The target was a bacterial aldehyde-activating protein.

Target sequence: MTKRTAACSCGQLHLACNGEPVRISICHCLECQKRTGSIFGAQARYPREQVTIEGDSSQWTRRGDSGESATFHFCPTCGATVYWEPNAMPGFVSVAVGAFADPAFPPPYVSVYEERVHPWALALGELPLERHF

Starting minibinder: HLSREEKVQILRRLQNIYDELAHQIHKLKEQLKKASGDERKKIEKEIEEVKAKVRIVLKMIAIVEASR

All structures and binding effects described here were predicted from modelled interfaces, and none was measured.

In round 1, Q15->K in the binder was predicted to strongly disfavor binding. Q15, on the first helix, had only grazed the target's V22, R23, R45, M89 and F92, and the lysine variant could not be placed reliably on the target. A positive charge was probably unwelcome beside those arginines and nonpolar side chains. The starting design remained the incumbent.

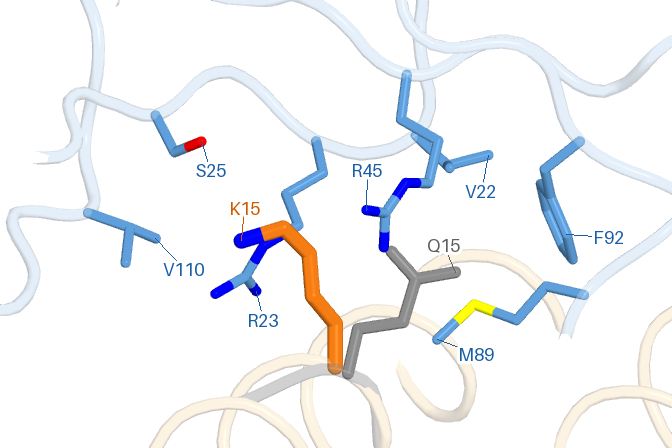
Q15->K laid onto the earlier pose near target V22, R23, R45, M89 and F92, with the old side chain gray, the new one orange and target residues blue. Each close-up shows one of several predicted models, with close polar atoms joined by dashes; some don't hold up in repeat predictions, and the text doesn't count them.

With Q15->R in round 2, the modelled binder appeared to bind far less tightly than the incumbent, and the replacement was dropped. Again no dependable binding arrangement emerged. Arginine offers more hydrogen-bonding options than lysine but carries the same charge, which pointed to the same mismatch with the target's R23 and R45.

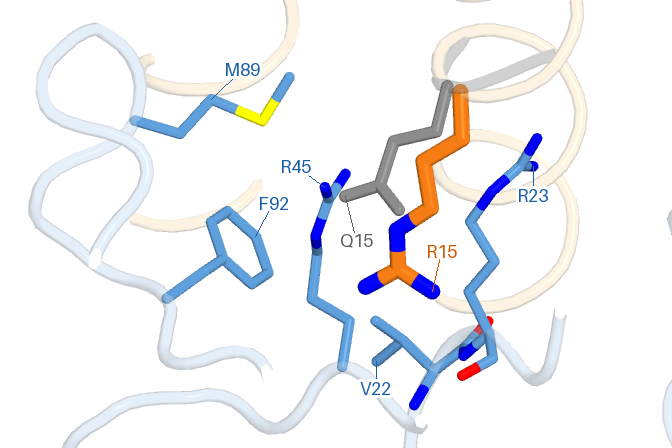
Q15->R laid onto the earlier pose, with target V22, R23, R45, M89 and F92.

Round 3 tried Y18->H, and the complex was predicted to form more readily. On the binder's first helix, Y18 had hydrogen-bonded to target S66 and rested against M89. Histidine kept the M89 contact and turned to target E68, both bonding to it and packing against it. The smaller polar ring may have been a better fit beside that carboxylate. This variant became the incumbent.

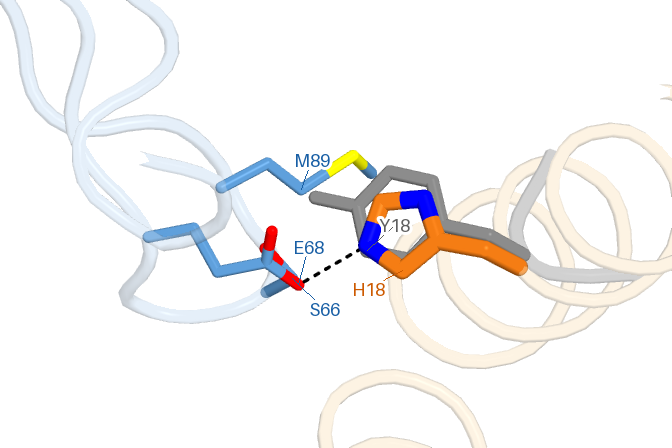
Y18->H with target S66, E68 and M89.

With N16->S in round 4, predicted binding stayed about level. The first-helix asparagine had hydrogen-bonded to target R23, whereas the shorter serine found no lasting partner. Binder H18 and H26 also lost their packing against target E68 and D65, respectively. These contacts seemed dispensable in this setting, but with nothing gained the incumbent kept N16.

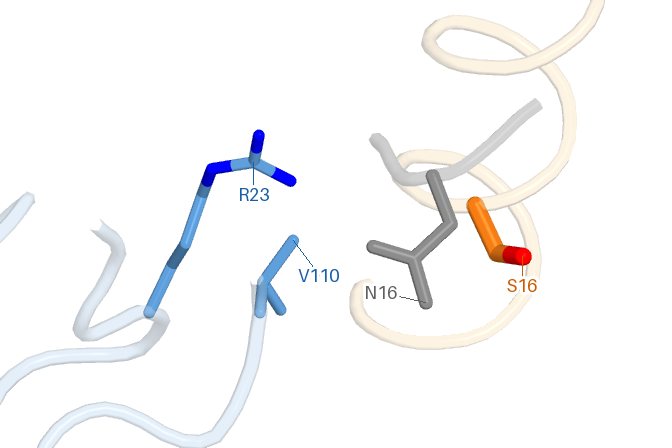
N16->S with target R23 and V110.

The K29->V variant of round 5 was expected to bind more tightly than the incumbent. K29, late in the first helix, had lain against target D65 and hydrogen-bonded to its backbone, and valine kept only the packing. Elsewhere, binder Q15 settled against target M89, while target D65 lost its packing with binder H26 and had the like-charged binder E30 close by. A compact side chain perhaps made its contact at less cost in flexibility. V29 was carried forward with H18.

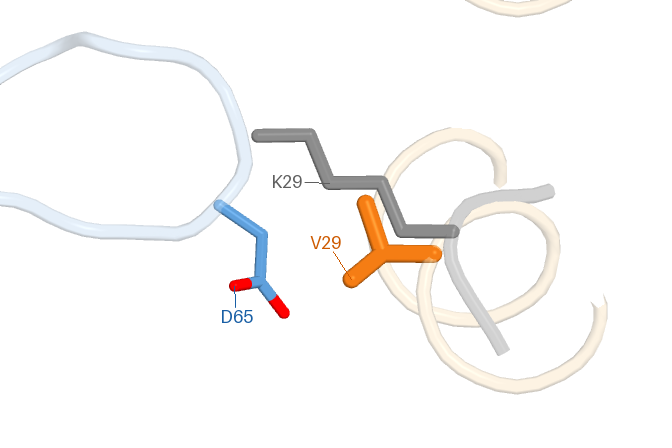
K29->V with target D65.

With I61->T in round 6, computed binding came out far weaker than for the incumbent. I61 had reached from the binder's second helix to the target's M89 and F92, and the threonine variant gave no trustworthy model of the complex. A smaller side chain bearing a hydroxyl was probably poor cover for this hydrophobic patch, and I61 stayed.

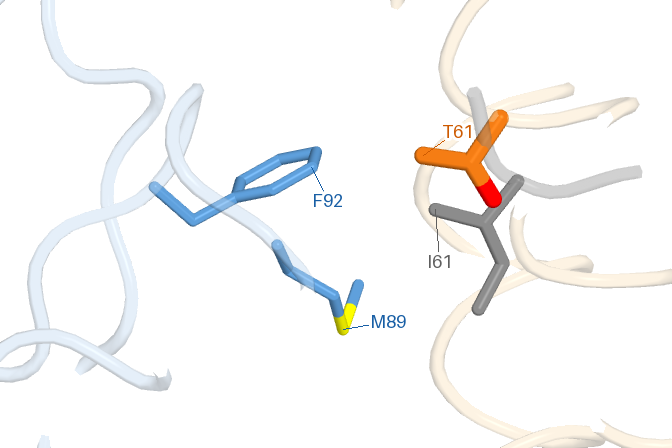
I61->T with target M89 and F92.

In round 7, H18->Y was predicted to disfavor binding heavily. The restored tyrosine still lay against target M89 but lost both the hydrogen bond and the packing with E68, and binder I61 came away from target F92. This agreed with round 3 in suggesting that histidine's pairing with E68 mattered. H18 was retained.

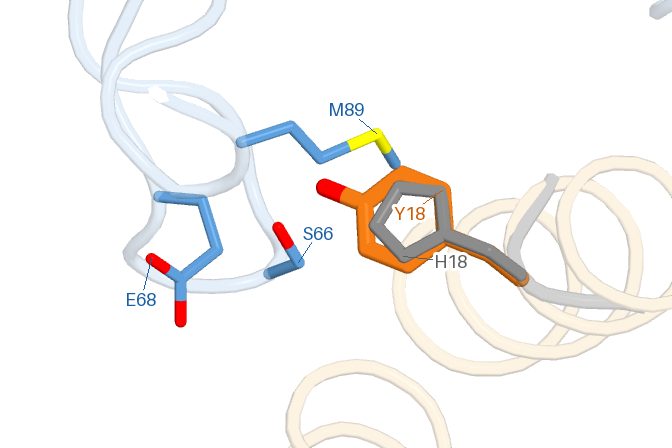
H18->Y with target S66, E68 and M89.

With N16->E in round 8, the binder appeared in the prediction to bind less tightly. Glutamate lost the hydrogen bond to target R23 and formed no stable salt bridge in its place. Binder Q15 and I61 both left target M89, although binder E30 gained a salt bridge to target R116. Since serine had given up the same bond harmlessly, the added charge or the disturbed packing was the likelier cause. N16 stayed.

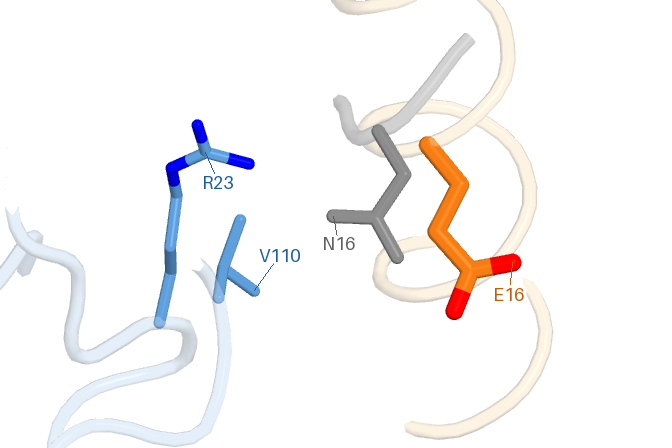
N16->E with target R23 and V110.

Round 9 introduced V29->R, and the complex was predicted to form less readily. Arginine traded valine's packing against target D65 for a hydrogen bond to its backbone. Binder H26 regained packing there, but binder R12 lost its bond to target Y109 and binder Q15 slipped off target M89. Lysine and arginine had now both trailed valine, suggesting that compact shape counted for more than complementary charge. The incumbent kept V29.

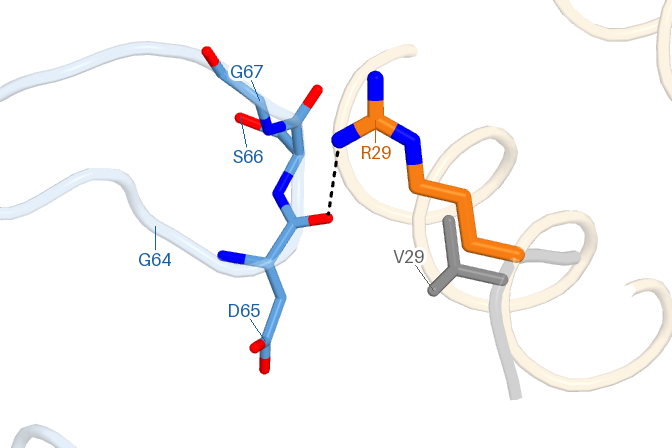
V29->R with target G64, D65, S66 and G67.

With L11->V in round 10, predicted binding went down. Both side chains reached target F92 from the first helix, so the contacts did not explain the difference. Valine is shorter and less suited to a helix than leucine, and either property could have contributed. The replacement was discarded.

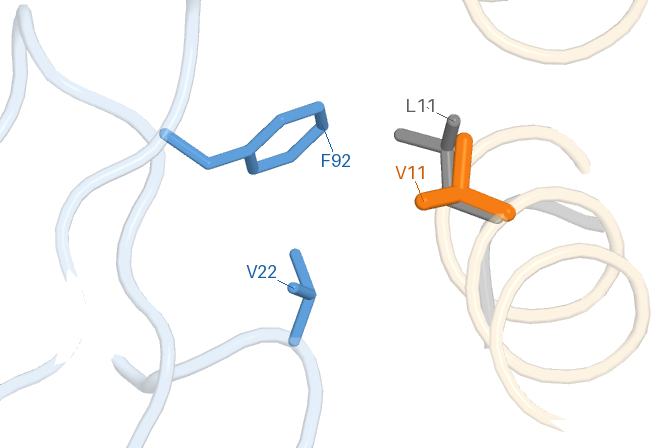
L11->V with target V22 and F92.

The L58->V variant of round 11 was expected to bind more weakly than the incumbent. This second-helix position touched the target's loop residues A88 and M89 before and after, but binder Q15 lost its contact with M89. The longer leucine may have supported the packing around that methionine, and it was kept.

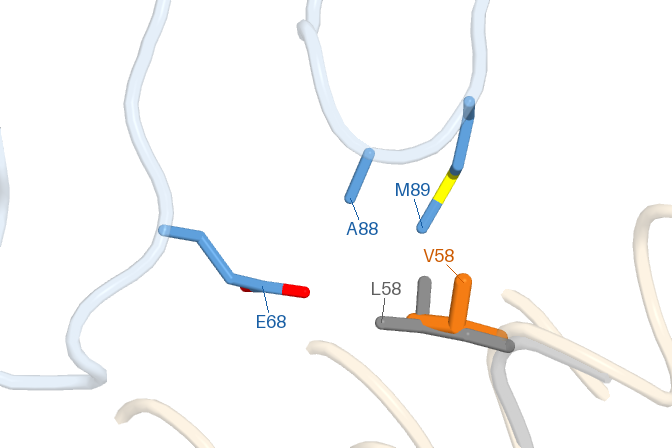
L58->V with target E68, A88 and M89.

With E30->K in round 12, computed binding came out weaker than for the incumbent. The first-helix glutamate had sat near the like-charged target D65, yet lysine made no persistent contact, and binder Q15 again parted from target M89. Reversing the charge may simply have exchanged one repulsion for another, since target R116 had paired with E30 in some earlier models. E30 remained.

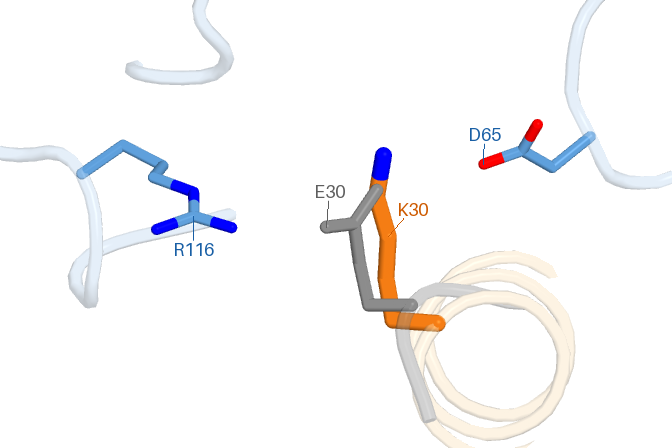
E30->K with target D65 and R116.

In round 13, H26->K was predicted to disfavor binding severely. From the first helix, H26 had hydrogen-bonded to target D65 and leaned against Y113, whereas the lysine variant's placement was too uncertain to interpret. A flexible amine can pair with aspartate, but it probably could not replace a ring that served both partners. The incumbent was unchanged.

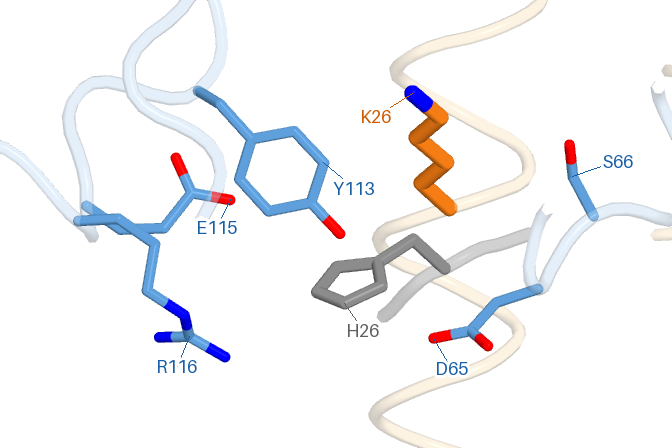
H26->K with target D65, S66, Y113, E115 and R116.

With A22->F in round 14, the modelled binder appeared to bind much less tightly. A22, on the first helix, had only brushed the target's S66 and Y113, and with phenylalanine no convincing complex was obtained. The light contact probably reflected a narrow gap with no room for a large ring. Alanine was kept.

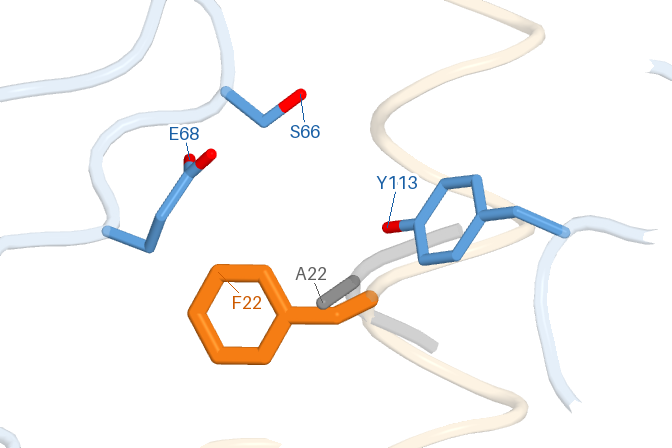
A22->F with target S66, E68 and Y113.

Round 15 tried I25->L, and the complex was predicted to form far less readily. The first-helix isoleucine had packed against target D65 and S66, while leucine met only S66. As the two are the same size, the position of the branch seemed to matter against this loop, though the lost contact hardly explained so large a drop. I25 stayed.

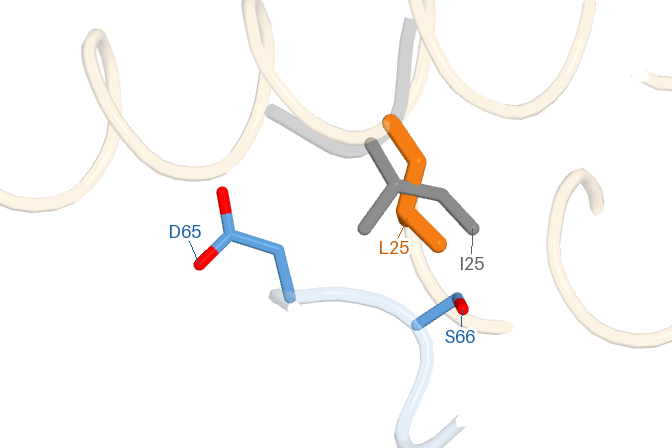
I25->L with target D65 and S66.

With Q15->F in round 16, predicted binding went up. In the incumbent, Q15 had packed against target R23 and M89 and hydrogen-bonded to R45. Phenylalanine gave up that bond but packed across V22, R23, R45, M89 and F92. On the second helix, binder E65 gained contact with target G91 and binder I61 lost it with target F92. The ring probably filled a hollow lined by nonpolar groups and arginine side chains, without the charge brought in rounds 1 and 2. F15 joined the incumbent.

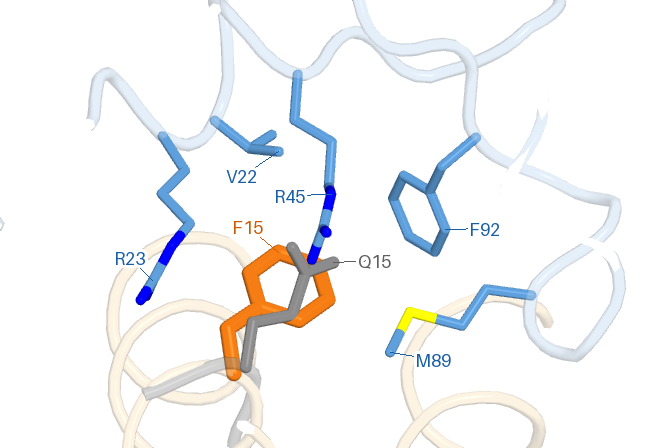
Q15->F with target V22, R23, R45, M89 and F92.

The H18->F variant of round 17 was expected to bind more weakly than the incumbent. Phenylalanine preserved the packing against target E68 and M89 but could not hydrogen-bond to E68. Together with the tyrosine results, this suggested that a ring alone was not enough and that histidine's well-placed donor was its advantage. H18 was kept.

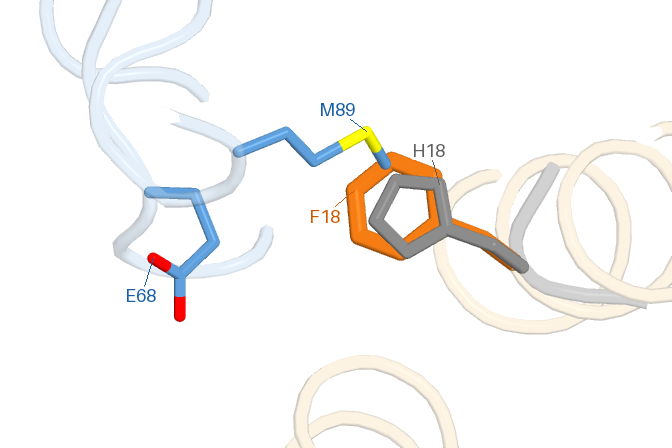
H18->F with target E68 and M89.

The best design of the series carried Q15->F + Y18->H + K29->V. It was predicted to bind far better than the starting design, and its interface was modelled with confidence.

Final sequence: HLSREEKVQILRRLFNIHDELAHQIHKLVEQLKKASGDERKKIEKEIEEVKAKVRIVLKMIAIVEASR

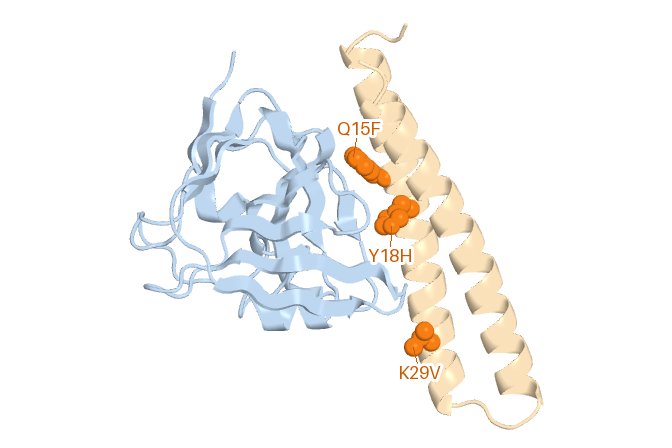
The whole final complex, with the target pale blue, the binder pale orange and the side chains from Q15->F + Y18->H + K29->V as orange spheres.

Overall, the predictions favored a binder that covered the target's V22, M89 and F92 with substantial nonpolar side chains: an aromatic ring at binder position 15, leucines at 11 and 58, and isoleucine at 61. They favored histidines at binder positions 18 and 26, where each combined packing with a hydrogen bond, to target E68 and D65 respectively. Along the target's D65 and S66 loop, they preferred the binder's small A22 and beta-branched I25 and V29. Binder V8, R12, D19 and H23 also met the target, at V22, Y109, R23 and E115 respectively, but were never varied, so their importance remained untested.

The predictions went against positive charge at binder positions 15, 26, 29 and 30, even where an acidic target residue lay nearby. They also disfavored bulk at 22, leucine at 25, valine at 11 or 58, threonine at 61, and rings at 18 that did not bond to target E68. Binder position 16 tolerated serine in place of asparagine, but not glutamate.